# Interface substitutions in a minibinder against a Bacillus subtilis methyltransferase

The target is the constitutive methylated-DNA--protein-cysteine methyltransferase of Bacillus subtilis.

Target sequence: MNYYTTAETPLGELIIAEEEDRITRLFLSQEDWVDWKETVQNTEHKETPNLAEAKQQLQEYFAGERKTFSLPLSQKGTPFQQKVWQALERIPYGESRSYADIAAAVGSPKAVRAVGQANKRNDLPIFVPCHRVIGKNSALTGYAGSKTEIKAFLLNIERISYKEK

Starting binder sequence: QFYDKFAEYFGKAKDPEDVQAMMAYAAMFVNQNPEYKEMLEKPQSDEEIDEFIDKMLPNASDEMREKVKEMIKKNGGKLTSDMLVEIGNAVFDQ

Every structure and binding outcome here comes from computation rather than experiment.

## Met28Gln

Met28, on binder helix 2, lies against the target's Lys83, Val106 and Gly107. Given glutamine here, the variant is expected to fall far short of the starting design in binding.

Gln28 reaches only the target's Gly107, and new contacts elsewhere on helix 2 do not compensate. Methionine probably suits Val106 and the aliphatic stem of Lys83 better than a polar amide does, at least in this background. The starting design remains the incumbent.

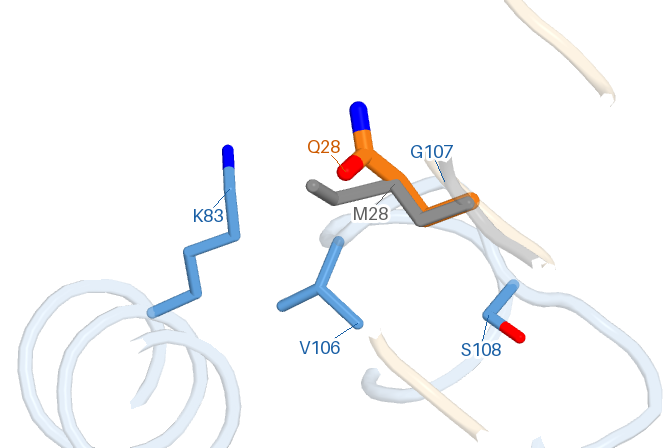
Met28Gln, with the old side chain in gray, the new one in orange, and target residues Lys83, Val106, Gly107 and Ser108 in blue. Dashes in these pictures mark polar contacts in a single prediction; a bond that most other predictions lack is treated as absent in the text.

## Ala24Val + Asp82Ser + Val85Leu

The binder's Ala24 touches target Phe80 and makes a backbone hydrogen bond to Ser108. On binder helix 6, Asp82 and Val85 both meet target Lys110, and Val85 also meets Ala111. Together, these substitutions are predicted to hurt binding severely.

The binder can no longer be placed reliably, so its new contacts cannot be read. Branched valine may crowd position 24, but any of the three could be responsible.

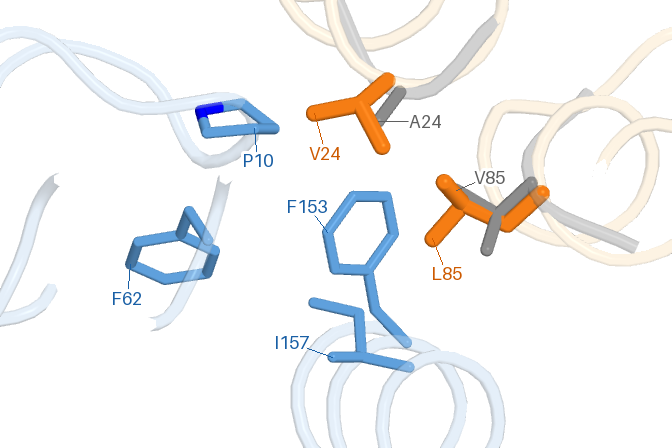
Val85Leu and Ala24Val, with the old binder laid onto the new pose, beside target Pro10, Phe62, Phe153 and Ile157.

## Ala24Ile + Asn31Tyr + Val85Thr

The binder's Asn31 hydrogen-bonds to the backbone of target Gly107, while Ala24 sits by target Phe80 and Ser108, and Val85 by Lys110 and Ala111. The model says this combination greatly weakens the interface.

Again the docking is uncertain. Extra bulk at 24, loss of the amide at 31 and a hydroxyl at 85 are all plausible causes that this variant cannot separate.

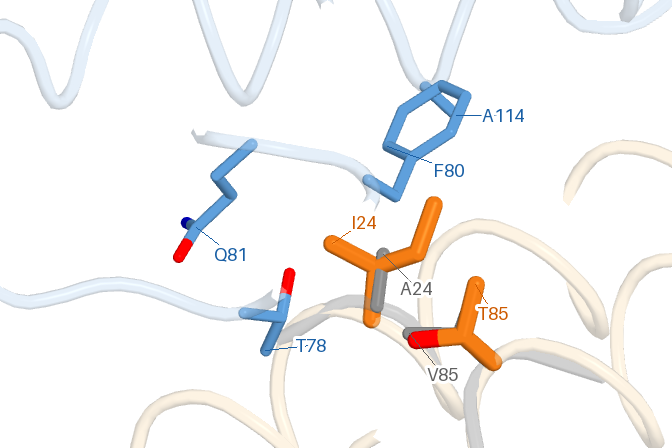
Ala24Ile and Val85Thr, with the old binder superposed on the new pose, beside target Thr78, Phe80, Gln81 and Ala114.

## Glu17Tyr + Ala24Met + Met28Gln

Along binder helix 2, Glu17 touches target Gln117, Ala24 meets Phe80 and Ser108, and Met28 covers Lys83, Val106 and Gly107. With all three replaced, predicted binding moves sharply downward.

No dependable binding mode emerges. Met28Gln is already costly alone in this background, so the result says little about its companions.

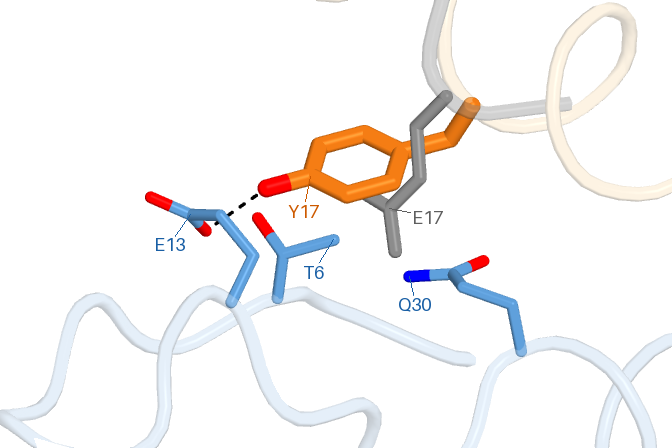
Glu17Tyr, with the old binder laid onto the new pose, beside target Thr6, Glu13 and Gln30.

## Ala13Gly + Gln20Leu + Gln44Leu

The binder's Gln20 rests against target Ala114, whereas its loop residues Ala13 and Gln44 have no consistent target contact. With these substitutions, the variant is expected to surpass the incumbent in binding.

Leu20 spans the target's Arg113, Ala114 and Gln117, although the binder's Glu17 and Ala21 give up contacts. Leucine plausibly fits the alanine methyl and the aliphatic stems beside it. The loop positions still make no steady contact, so Leu20 is the likeliest contributor, though it is not isolated. All three substitutions carry forward.

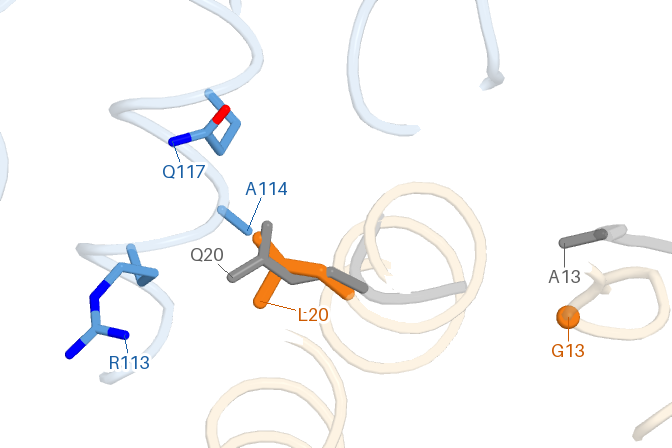
Gln20Leu and Ala13Gly, shown with target Arg113, Ala114 and Gln117.

## Phe10Tyr

Consider Phe10, on binder helix 1, which has no stable contact with the target. Adding a hydroxyl to its ring is predicted to help binding slightly.

Tyr10 has no steady partner in this structure either, but the binder's Glu8, Tyr9 and Glu17 pick up target Pro79, Thr78 and Gln117, respectively. A small shift in how helix 1 sits may explain the gain. This variant becomes the incumbent.

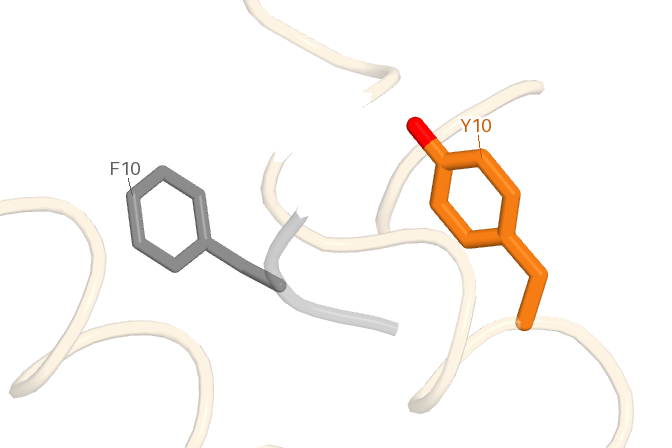
Phe10Tyr, with the old binder laid onto the new pose and no target residue near enough to draw.

## Ala21Asp

In the incumbent's model, Ala21 of binder helix 2 touches target Phe80. The calculation says aspartate here strengthens the interface.

Asp21 keeps that contact and also lies against target Thr78, hydrogen-bonding to it. The binder's Tyr10 now reaches Thr78 too, while Glu8 and Tyr9 lose their recently gained contacts. A short carboxylate is a good acceptor for a threonine, and that bond probably supplies the benefit. Asp21 is kept.

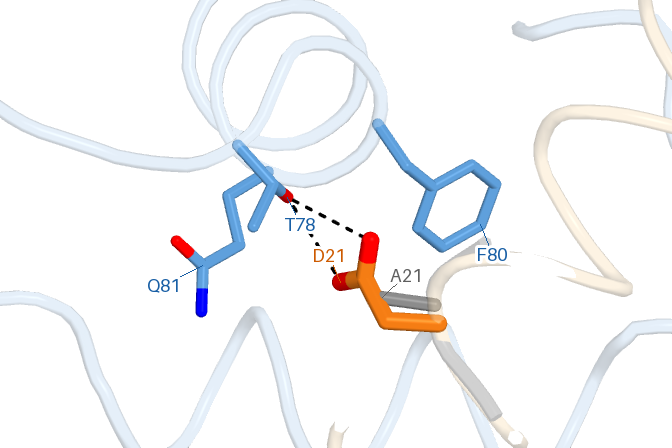
Ala21Asp, shown with target Thr78, Phe80 and Gln81.

## Tyr10Phe + Met22Lys + Tyr25Phe

The binder's Tyr10 touches target Thr78, its Tyr25 lies over Pro79 and Phe80, and its Met22 has no regular target partner. For this set, the direction of predicted binding is downward.

Phe25 preserves the ring's contacts, but Phe10 lets go of the target, the binder's Tyr9 leaves Pro79, and Lys22 finds no partner. Reversing the earlier gain at position 10 likely contributes, though the new charge or the hydroxyl lost at 25 could also matter. The set is dropped.

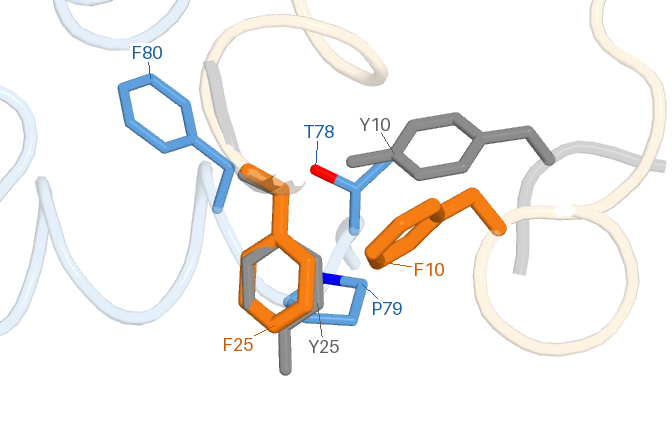
Tyr25Phe and Tyr10Phe, shown with target Thr78, Pro79 and Phe80.

## Asn31Glu

The binder's Asn31 hydrogen-bonds to the target backbone at Gly107. Given glutamate instead, the variant is expected to roughly equal the incumbent in binding.

Glu31 only grazes Gly107, while the binder's Asp82 forms a salt bridge with target Lys110 and its Asp93 settles against Arg113. Either the hydrogen bond is worth little or these changes offset its loss. Asn31 stays.

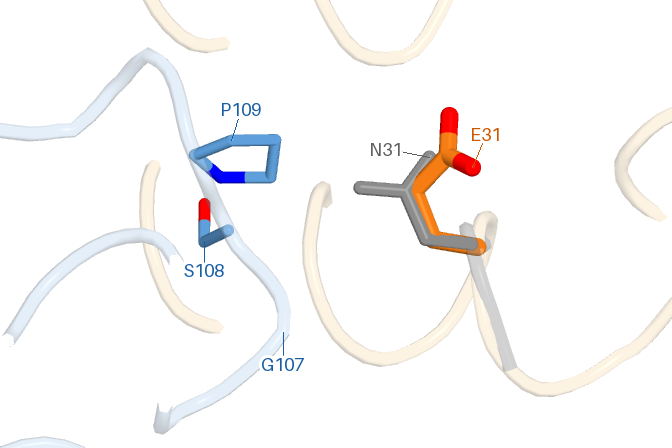
Asn31Glu, shown with target Gly107, Ser108 and Pro109.

## Leu20Met + Met28Gln + Asn89Asp

The binder's Leu20 contacts target Arg113 and Ala114, its Met28 covers Lys83, Val106 and Gly107, and its Asn89 just brushes Arg113. Changing all three makes little difference to predicted binding.

Met20 adds target Gln117, Asp89 lies against Arg113, and Gln28 holds Lys83 as well as Gly107. Retaining Lys83 may be why glutamine is tolerated this time, or gains elsewhere may mask its cost. The incumbent stands.

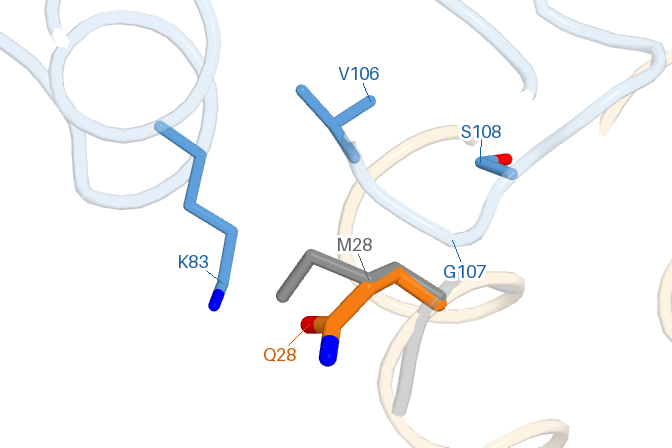
Met28Gln, shown with target Lys83, Val106, Gly107 and Ser108.

## Glu17Thr + Met28His + Val85Lys

The binder's Glu17 now touches target Gln117 and forms a salt bridge with Arg121. Its Met28 meets Lys83, Val106 and Gly107, and its Val85 meets Lys110 and Ala111. The model says these substitutions weaken the interface drastically.

The resulting placement is too uncertain to interpret. Threonine removes an acid from beside target Arg121, and lysine brings positive charge toward Lys110, so electrostatics is a reasonable suspect. Histidine may also fit poorly at 28.

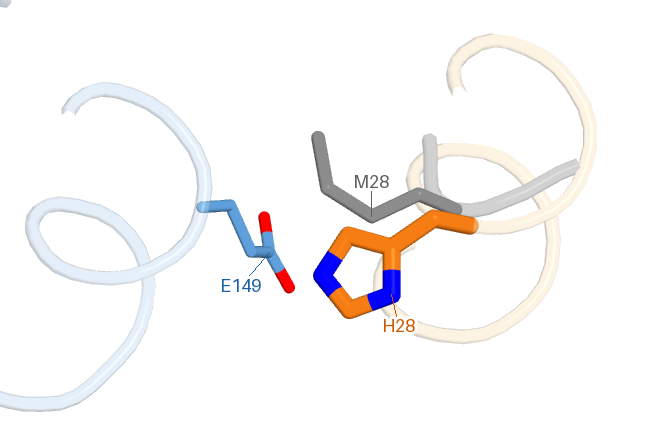
Met28His, with the old binder superposed on the new pose, beside target Glu149.

## Asn89Asp

Asn89, on binder helix 6, makes only glancing contact with target Arg113. With aspartate as the sole change, predicted binding stays about level.

Asp89 forms a salt bridge with Arg113, and the binder's Tyr10 gains a hydrogen bond to the backbone of target Phe80. These contacts do not explain the flat result, although an exposed ion pair often barely repays the cost of shedding water. Asn89 is retained.

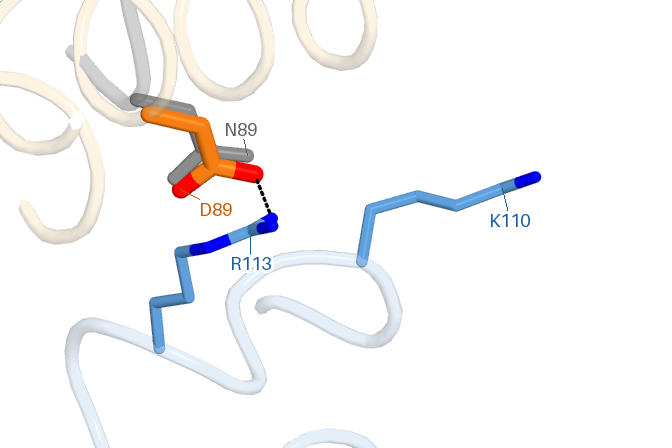
Asn89Asp, shown with target Lys110 and Arg113.

## Tyr9Leu

Tyr9, on binder helix 1, leans against target Pro79. Given leucine here, the variant is expected to edge past the incumbent in binding.

Leu9 touches the same proline and no other contact changes, so the reason is unclear. An aliphatic side chain may simply fit the proline ring a little better. Leu9 carries forward.

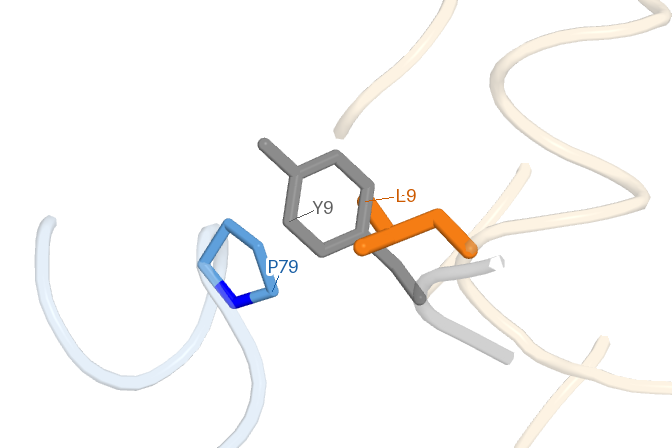
Tyr9Leu, shown with target Pro79.

## Asn89Asp in the Leu9 background

Take the binder's Asn89 again, still at the fringe of target Arg113. In this background, aspartate is predicted to leave binding essentially unchanged.

The salt bridge forms once more, and the binder's Asp93 also rests against Arg113. Since Asp93 already pairs with that arginine, a second acid may be redundant. The substitution is not adopted.

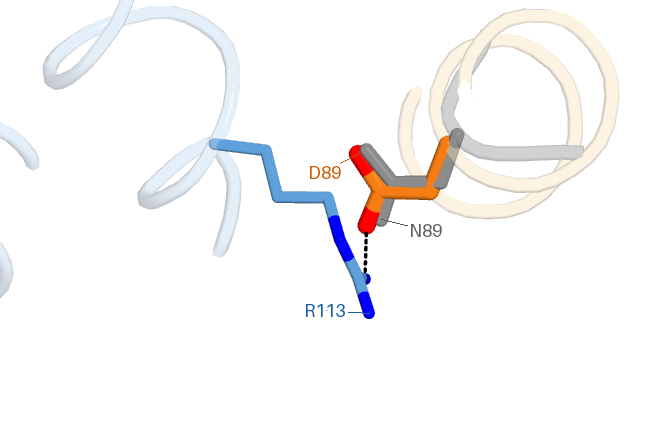
Asn89Asp, shown with target Arg113.

## Leu9Val

The binder's Leu9 contacts target Pro79. The model says shortening it to valine leaves the interface about as strong.

Val9 still reaches the proline, and the binder's Tyr10 now touches it too, perhaps making up for the smaller side chain. Leu9 stays.

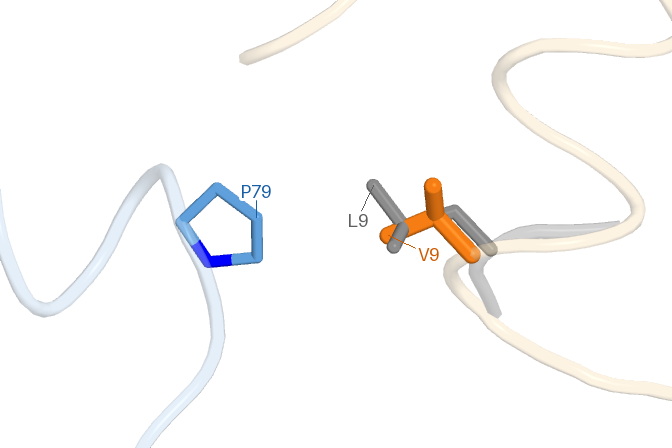
Leu9Val, shown with target Pro79.

## Tyr9Leu + Phe10Tyr + Ala13Gly + Gln20Leu + Ala21Asp + Gln44Leu

The best design overall carries these six substitutions. It is predicted to bind far better than the start, and its interface is modelled with confidence.

Final binder sequence: QFYDKFAELYGKGKDPEDVLDMMAYAAMFVNQNPEYKEMLEKPLSDEEIDEFIDKMLPNASDEMREKVKEMIKKNGGKLTSDMLVEIGNAVFDQ

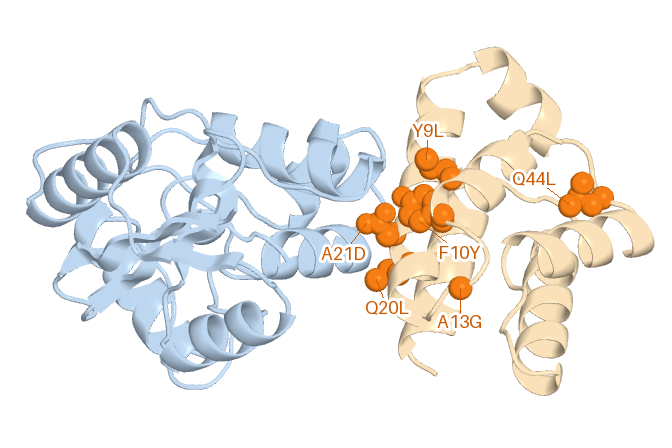
The final complex, with the target in pale blue, the binder in pale orange, and side chains that differ from the start as orange spheres.

## What this target wants from a binder

The predictions favor an interface built on binder helix 2. They prefer a hydrophobic side chain at 20 against target Arg113 and Ala114, although that position never changes alone, and aspartate at 21 to hydrogen-bond with Thr78. The binder's small Ala24 and aromatic Tyr25 cover target Phe80. Methionine is the safer choice at 28, where glutamine is costly alone but tolerated in one later combination.

On helix 1, they slightly favor leucine or valine at 9 against target Pro79, and tyrosine at 10 near Thr78. The binder's acidic Glu17 and Asp93 pair with target Arg121 and Arg113, while its Asp82, Val85 and Phe92 lie along the target stretch from Lys110 to Gln117. Additional acids at binder positions 31 and 89 bring no clear predicted gain.

The changes to avoid are enlarging the binder's Ala24, replacing its Val85 and removing the acid at 17. Every variant with one of these loses a reliable binding mode, but each carries several substitutions, so the individual costs remain inferences.